The target was a four-helix bundle protein from a Candidatus Saccharibacteria bacterium, possibly one domain of a longer chain. The site lay mainly on its helices, with a few loop residues at the edges, and the binder was a nanobody of 121 residues.

Target sequence: MANQRSLQIQEEMIQLSVDVITLCQKLSLPSSVVSQVTRSVTSIGANFTEAQDASSKRDFINKVFIAKKEASETKYWLAIIAKLTNDAGEVAELSERTQKFVMMLQKIVNTSKDANRKSPIVNASEMANR

Starting nanobody: QVQLQESGGGLVQAGGSLRLSCAASGRTSDILEMGWYRQAPGKERELVATISDSGYTKYADSVRGRFTIARDNAKNTVYLQMNSLNPEDTAVYYCNAFALSEDTGRLYDYWGQGTQVTVSS

Predicted complex (target, then binder):
């Protein structure tokens, strides 16, 4: 169920990945660090994209949660990169963009779980107060 | 379901300012992000600015530095302050709420009806 904003978010995730990879090409970083951050940052959008094709609400939540974990891991690698370079401003900007996704993806997970809990046991008084 | 009501559009001379408002109602707790898009005659609808539930903002390059998006948490309302307007900003401006849909449990865009902004030279 891709919509205009979901497609734009996918593009923002792609652009974040490109910018992180481009930064790594510019810096003299250990190859293992580059490999890890490249894997994690590209996985954010890959899992978010798979969520849009999920076969169930549970599958959707699971894919979004995986995307969030990859975003959190990306922040960890960016923190390592920040300590290995003098280019703290560019790394901080990438980390901020990544944190935006962590928070958005977490909100999706939390909101989806709350809806699941309310769906089986929505109180009649709550419905009547509409 | 989320309902959106825009206001604040109109006619303004180049160099002027307008402030758009968008009030959200309904299942507003499901909203992840709100924003503004615009569509000029003969053009595709394009993103202008967004603000996330956490307060993170994003702007189109063409409006950066001139437009500011802000949210009033207490009223489920977002504002777009548009300064230094030029004729190229003329468009119908649509409020957007990006949210989980109650019907599908998936991500969905909710749209307002649009408000016309016309900038005369």
């Amino acid at each position: 169920m891709a919509n205009q904003r979901s497609l734009q978010i996918q593009e923002e995730m792609i652009q974040l990945s490109v910018d992180v990879i481009t930064l790594c090409q510019k810096l003299s970083l250990p190859s293992s660090v580059v490999s890890q951050v490249t894997r994690s940052v590209t996985s954010i959008g890959a899992n978010f994209t798979e969520a849009q094709d999920a076969s169930s609400k549970r599958d959707f939540i699971n894919k979004v949660f995986i995307a969030k974990k990859e975003a959190s891991e990306t922040k960890y690698w960016l923190a390592i990169i920040a300590k290995l370079t003098n280019d703290a401003g560019e790394v901080a900007e990438l980390s901020e963009r990544t944190q935006k996704f962590v928070m958005m993806l977490q909100k999706i997970v939390n909101t989806s779980k709350d809806a699941n809990r309310k769906s089986p046991i929505v109180n009649a008084s709550e419905m009547a107060n509409r | 379901q989320v309902q959106l009501q825009e206001s604040g559009g109109g006619l303004v001379q180049a160099g002027g300012s307008l402030r758009l408002s968008c009030a959200a109602s309904g299942r507003t707790s499901d909203i992840l992000e709100m924003g503004w898009y615009r569509q000029a005659p003969g053009k595709e609808r394009e993103l202008v600015a967004t603000i996330s539930d956490s307060g993170y903002t994003k702007y189109a390059d063409s409006v950066r530095g001139r437009f500011t998006i802000a949210r009033d948490n207490a009223k489920n309302t977002v504002y777009l302050q548009m300064n230094s307007l030029n004729p190229e900003d003329t468009a119908v401006y649509y409020c957007n709420a990006f949210a989980l849909s109650e019907d599908t449990g998936r991500l969905y865009d909710y749209w307002g009806q649009g408000t016309q902004v016309t900038v005369s030279s």

All structures and outcomes here were computed, and no experiment supports them. Numbering runs sequentially along each chain, without an antibody scheme. Mutations were always in the binder, and the residues they touched belong to the target. Each variant was made from, and compared with, the parent sequence, meaning the best design up to that point.

The first variant changed glutamate 33 to aspartate, serine 54 to alanine, tyrosine 56 to leucine and arginine 106 to serine. Glu33 had formed a salt bridge with target Arg5, Ser54 touched Met103, Tyr56 lay against Glu96 and Lys100, and Arg106 contacted Phe60 and the Ala54 backbone. Predicted binding was far weaker. No reliable pose emerged, so the loss could not be traced to any one mutation.

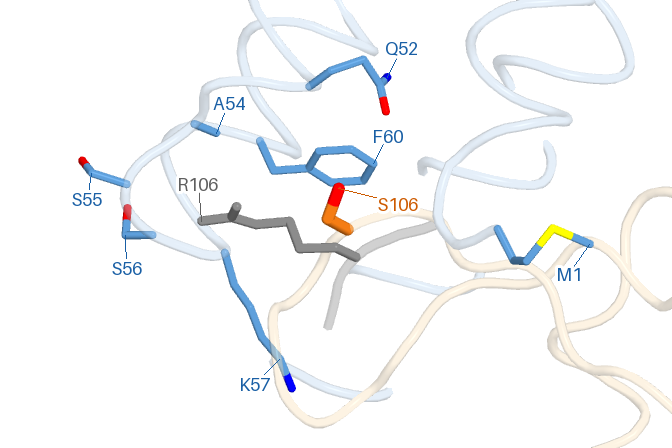
Arginine 106 to serine near target Ala54 and Phe60, with the old side chain gray, the new one orange and target residues blue. Throughout, dashed lines are the polar contacts of just the one model drawn; the text follows the consensus of the predictions, so the two can differ.

Phenylalanine 98, in CDR3, rested against target Arg5, Ser6 and Ile9 and was mutated to tyrosine. The modelled interface improved, and this became the parent sequence. The ring kept its packing and gained a hydrogen bond to Ser6, so the added hydroxyl probably explained the benefit.

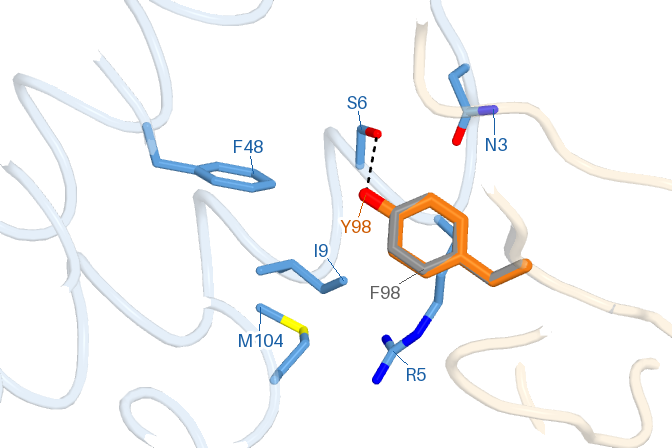
Phenylalanine 98 to tyrosine beside target Arg5, Ser6 and Ile9.

Also in CDR3, glutamate 102 to proline and glycine 105 to leucine replaced residues that only grazed target Lys57 and, for the glycine, Phe60. They came with aspartate 109 to glutamate, where the aspartate touched Asn3 and bonded to the backbone of Gln4 and Arg5. The variant was superior by the score and was carried forward. Leu105 packed against Lys57, Phe60, Ile61 and Ser112, Glu109 added packing on Gln4 and Arg5, and Pro102 brushed Ala115. Covering a largely hydrophobic patch may have helped, though no mutation was isolated.

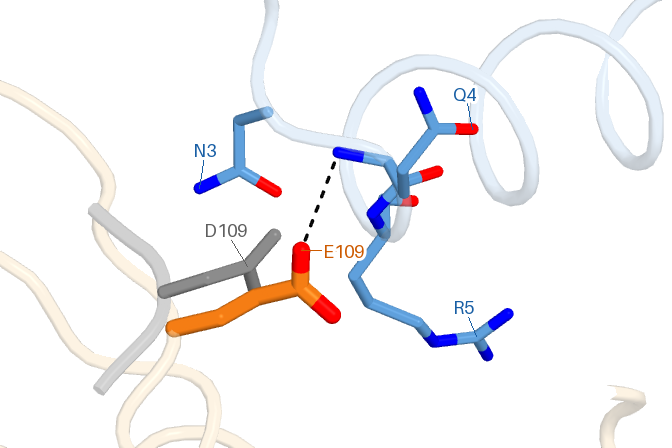
Aspartate 109 to glutamate beside target Asn3, Gln4 and Arg5.

In CDR2, aspartate 53 to serine, serine 54 to phenylalanine and tyrosine 56 to valine were combined with the reversion of glutamate 109 to aspartate. Asp53 had paired with target Lys107, Ser54 touched Met103, Tyr56 spanned Glu96, Gln99 and Lys100, and Glu109 lay along Asn3 to Arg5. This variant was predicted to bind more weakly. Phe54 reached Lys107, but the salt bridge vanished, Val56 retained only Lys100, and Asp109 packed less extensively. These losses presumably outweighed the gain.

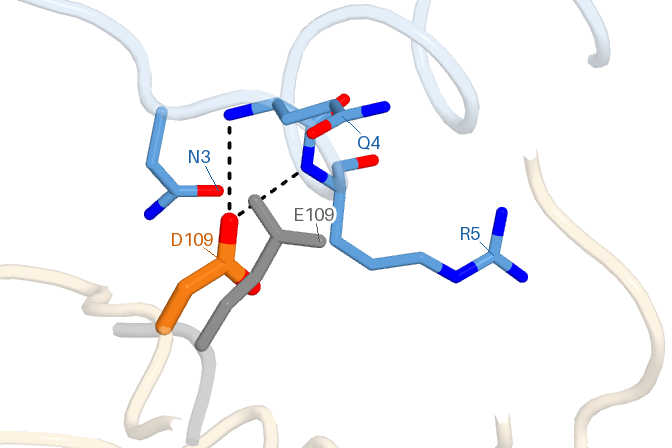
Glutamate 109 to aspartate beside target Asn3, Gln4 and Arg5.

Another variant joined threonine 50 to tyrosine, tyrosine 98 to methionine, leucine 105 to tryptophan and glutamate 109 to serine. Thr50 scarcely reached target Arg5, whereas the others held Ser6, the Phe60 patch and the N-terminal backbone, respectively. The modelled interface deteriorated sharply. Tyr50 made hydrogen bonds to Glu12 and Lys100, but Met98 lost Ser6, Trp105 lost Ile61 and Ser112, and Ser109 lost the backbone bonds. The new bonds apparently could not compensate.

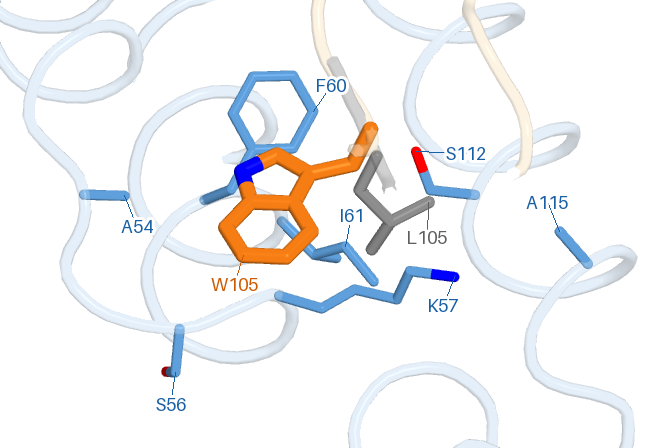
Leucine 105 to tryptophan near target Ser56, Lys57, Phe60 and Ile61.

The mutation of tyrosine 98 to leucine, made alone, replaced the ring that touched target Arg5, Ser6 and Ile9. The result was greatly inferior by the score. Leucine kept only Arg5, the pose shifted, and the binder's framework Tyr37 lost its hydrogen bond to Gln8. Hydrophobicity was evidently not enough, and the ring probably helped set the docking orientation.

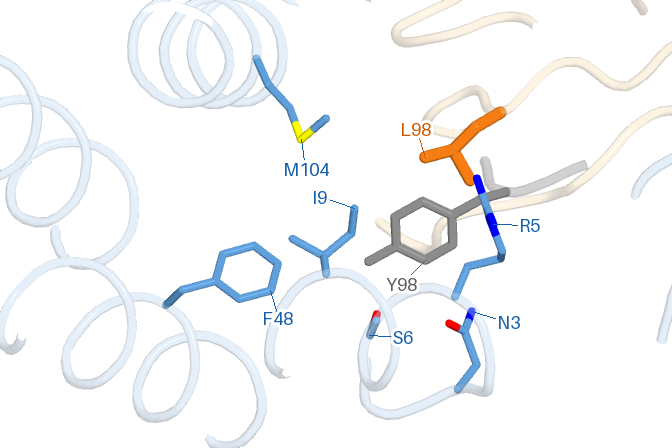
Tyrosine 98 to leucine near target Arg5, Ser6 and Ile9.

Serine 29 to aspartate, tyrosine 98 to glutamine, proline 102 to alanine and leucine 105 to isoleucine were tried together. The backbone of Ser29 had bonded to target Lys107, Tyr98 to Ser6, and Pro102 skimmed Ala115, while Leu105 covered the Phe60 patch. Predicted binding was much weaker, with no dependable pose. Given the preceding variant, removal of the ring at 98 was the likeliest cause.

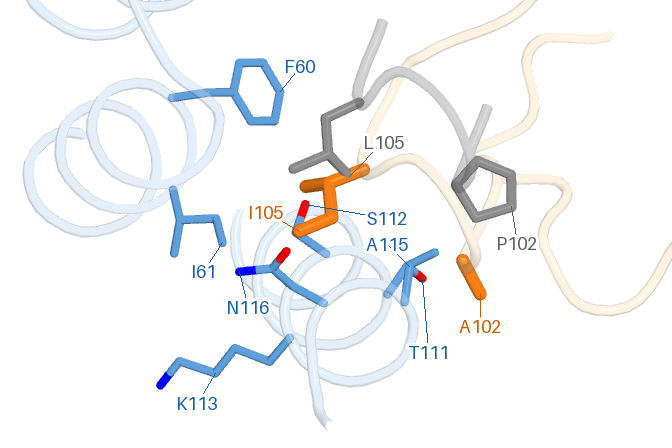
Leucine 105 to isoleucine and proline 102 to alanine, laid onto the parent's pose near target Phe60, Ile61 and Ala115.

Leucine 105 to phenylalanine put a ring where the leucine met target Lys57, Phe60, Ile61 and Ser112. The variant was about level by the score, and the parent sequence was retained. Phe105 kept Lys57 and Phe60 but exchanged the other contacts for Ser56, suggesting that this position tolerated different shapes.

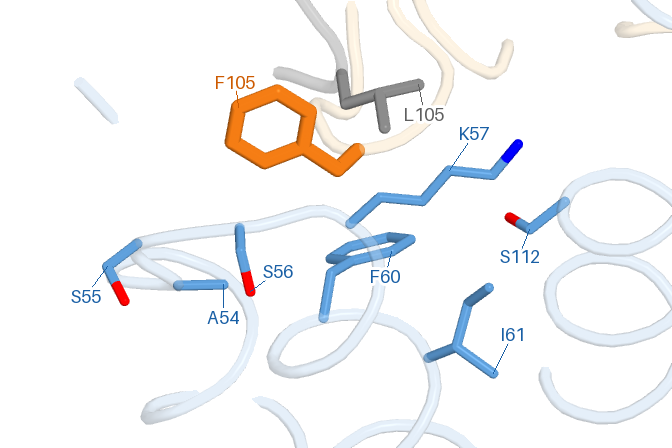
Leucine 105 to phenylalanine near target Ser56, Lys57, Phe60 and Ile61.

Tyrosine 56 to valine was then paired with leucine 107 to proline. The tyrosine had covered target Glu96, Gln99 and Lys100, and the leucine touched Phe48 and bonded through its backbone to Asn3. The pair was expected to hurt considerably. Val56 again held only Lys100, while Pro107 kept the backbone bond but traded Phe48 for Phe60, and binder Leu100 lost Phe60. Both reduced CDR2 coverage and a proline-constrained CDR3 may have contributed.

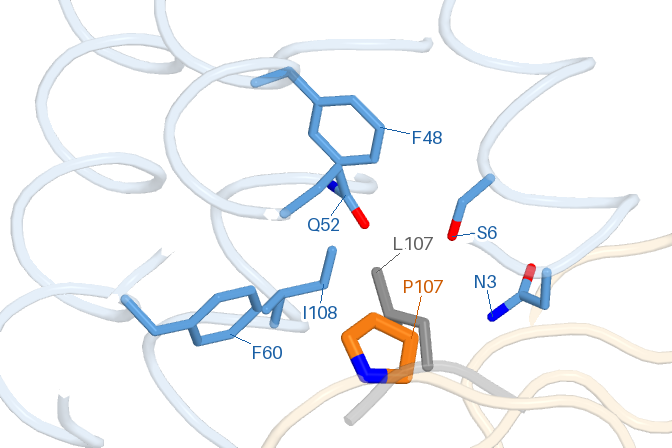
Leucine 107 to proline near target Asn3, Phe48 and Phe60.

The next variant carried leucine 32 to phenylalanine, tyrosine 56 to leucine and tyrosine 108 to leucine. Leu32, in CDR1, sat against target Lys107 and Ile108, Tyr56 had its usual partners around Lys100, and Tyr108 hardly met Asn3. It was predicted to bind far more weakly and gave no trustworthy pose. Crowding at 32 or loss of the ring at 56 was a plausible cause.

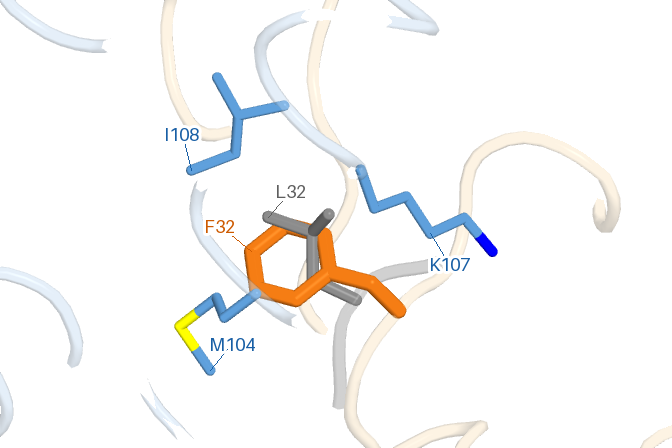
Leucine 32 to phenylalanine, laid onto the parent's pose near target Met104, Lys107 and Ile108.

Serine 54 to phenylalanine accompanied tyrosine 98 to lysine, leucine 100 to histidine and proline 102 to leucine. The old residues had touched, in order, target Met103, the Arg5 region, the surface of Phe60, Thr111 and Ser112, and the edge of Ala115. The variant was far inferior by the score and could not be placed with confidence. Lysine at 98 removed the ring and would have set a positive charge near Arg5, which may have sufficed.

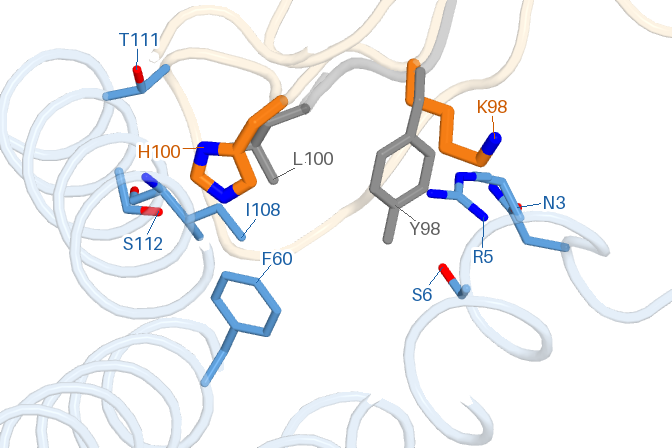
Tyrosine 98 to lysine and leucine 100 to histidine, laid onto the parent's pose near target Arg5, Ser6, Phe60 and Thr111.

Tyrosine 56 to phenylalanine, leucine 100 to valine, threonine 104 to isoleucine and glutamate 109 to asparagine followed. Thr104 had no stable partner, while Tyr56, Leu100 and Glu109 lay at target Lys100, Phe60 and Arg5 and their neighbours. The modelled interface deteriorated. Phe56 kept only Lys100, Val100 kept only Thr111, Ile104 grazed Lys57, and Asn109 lost the backbone bonds. Thinner contact at several places was the probable reason.

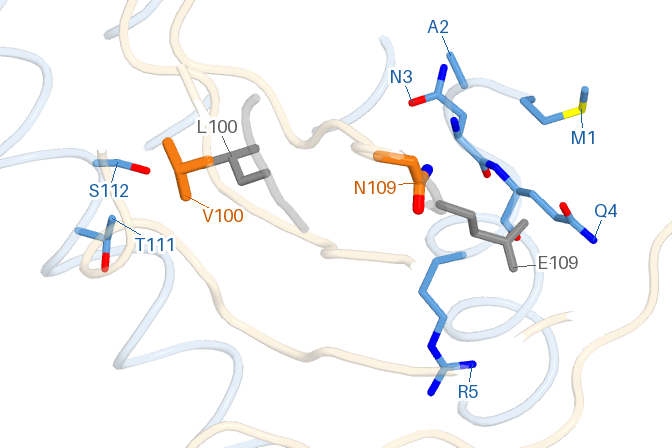
Glutamate 109 to asparagine and leucine 100 to valine near target Asn3, Gln4, Arg5 and Thr111.

Aspartate 103 to glutamate and leucine 105 to glutamate altered a backbone partner of target Lys57 and the residue covering the Phe60 patch. Predicted binding was stronger, making this the parent sequence. Glu103 only brushed Ser119, but Glu105 formed a salt bridge with Lys57, and binder Leu107 now packed against Phe60 and Ile108. Charge pairing and this repacking may have more than repaid the lost leucine contacts.

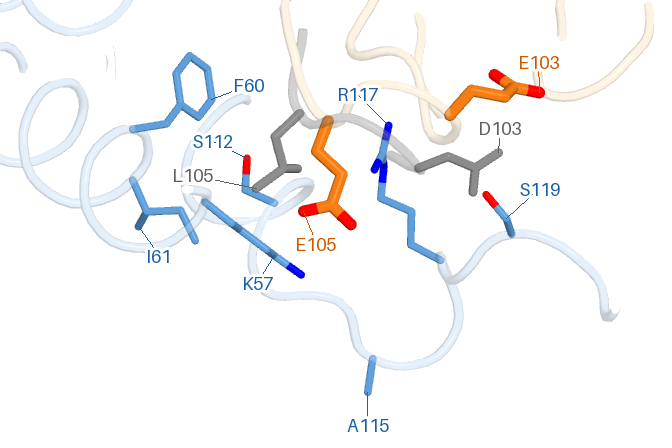
Leucine 105 to glutamate and aspartate 103 to glutamate near target Lys57, Phe60 and Ser119.

Leucine 32 to phenylalanine was combined with threonine 50 to proline, serine 101 to aspartate and arginine 106 to proline. Leu32 had touched target Lys107 and Ile108, Arg106 held Ala54 and Phe60, and Thr50 and Ser101 lightly met Arg5 and Arg117. The set was expected to hurt severely, and no credible pose was found. The prolines may have distorted the backbone, although Phe32 was again a suspect.

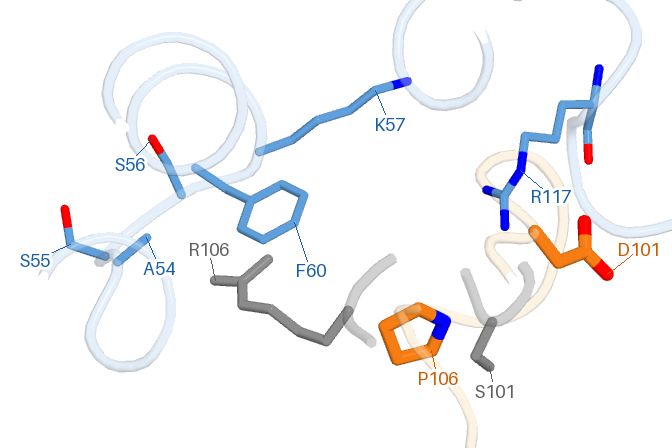
Arginine 106 to proline and serine 101 to aspartate, laid onto the parent's pose near target Ala54, Phe60 and Arg117.

A further variant made the mutations serine 52 to threonine, lysine 58 to aspartate, serine 101 to asparagine and glutamate 105 to leucine. Ser52 lacked a steady partner, Lys58 touched target Glu12, Ser101 skimmed Arg117, and Glu105 paired with Lys57. It was predicted to bind more tightly and became the parent sequence. Thr52 packed against Lys100, Leu105 regained its patch, and Asn101 made no lasting contact. Asp58, however, placed a like charge near Glu12, so the contacts explained the gain only partly.

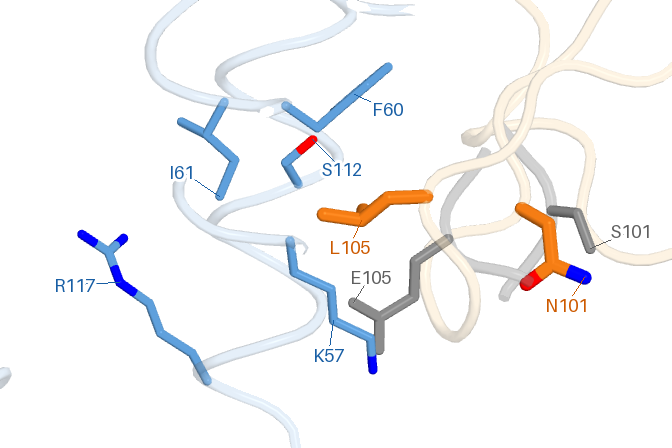
Glutamate 105 to leucine and serine 101 to asparagine near target Lys57, Phe60, Ile61 and Arg117.

Tyrosine 108, in slight contact with target Asn3, was mutated to tryptophan. Predicted binding was essentially unchanged, and the mutation was not kept. The larger ring also just grazed Asn3, as befitted a peripheral position.

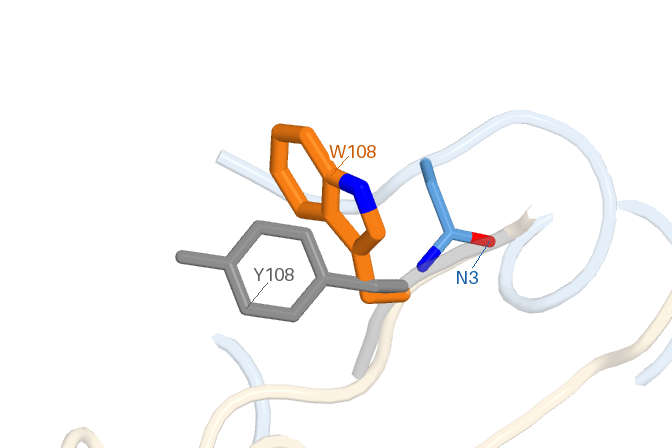
Tyrosine 108 to tryptophan beside target Asn3.

Leucine 100 to valine, asparagine 101 to aspartate, proline 102 to glutamate and leucine 105 to isoleucine reworked CDR3. Leu100 had touched target Phe60, Ile108 and Thr111, Asn101 nothing steadily, Pro102 Ala115, and Leu105 the Phe60 patch. The modelled interface improved, and the variant was adopted. Val100 gave up Phe60, which binder Arg106 now covered, Asp101 stayed free and Glu102 brushed Ala115. Ile105 extended its packing to Ala115 and Asn116, possibly driving the gain. Val100 and Ile105 had each appeared in an inferior variant, showing why a group's outcome cannot be assigned to every member.

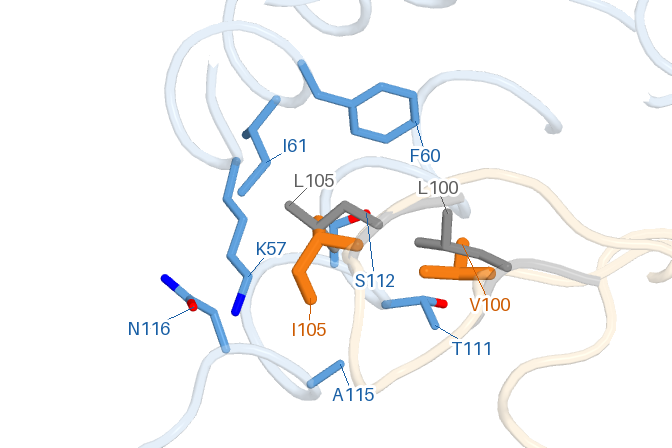
Leucine 105 to isoleucine and leucine 100 to valine near target Phe60, Ile61, Thr111, Ala115 and Asn116.

This design was the best overall, far superior to the start by the score, with a confidently predicted interface.

Final nanobody: QVQLQESGGGLVQAGGSLRLSCAASGRTSDILEMGWYRQAPGKERELVATITDSGYTDYADSVRGRFTIARDNAKNTVYLQMNSLNPEDTAVYYCNAYAVDEETIRLYEYWGQGTQVTVSS

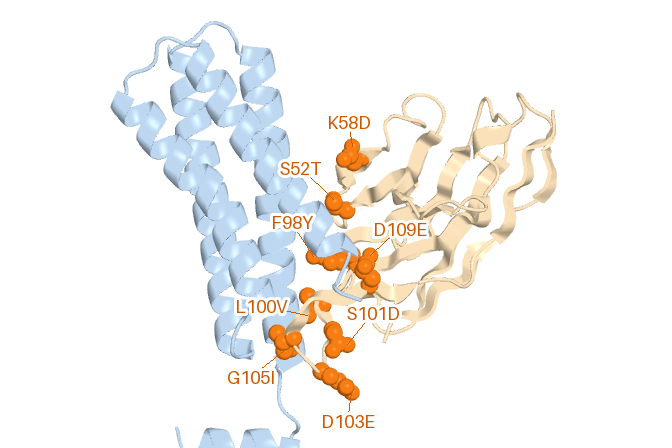
The final complex, with the target pale blue, the binder pale orange and side chains that differ from the start as orange spheres.

For this target, the predictions favored an aromatic ring at binder position 98 against Arg5, Ser6 and Ile9, preferably tyrosine for its bond to Ser6. They favored glutamate at 109 along the target's N-terminal backbone, and isoleucine or leucine at 105 over Phe60 and Ile61, although glutamate paired with Lys57 also served. Every improved design kept Glu33 and Asp53, the acidic partners of target Arg5 and Lys107, together with Leu32, Tyr56, Arg106 and Leu107. The clearest thing to avoid was loss of the ring at 98. Replacing Tyr56, enlarging Leu32, shortening Glu109 and placing proline at 106 or 107 were also disfavored, though only ever in combination with other mutations.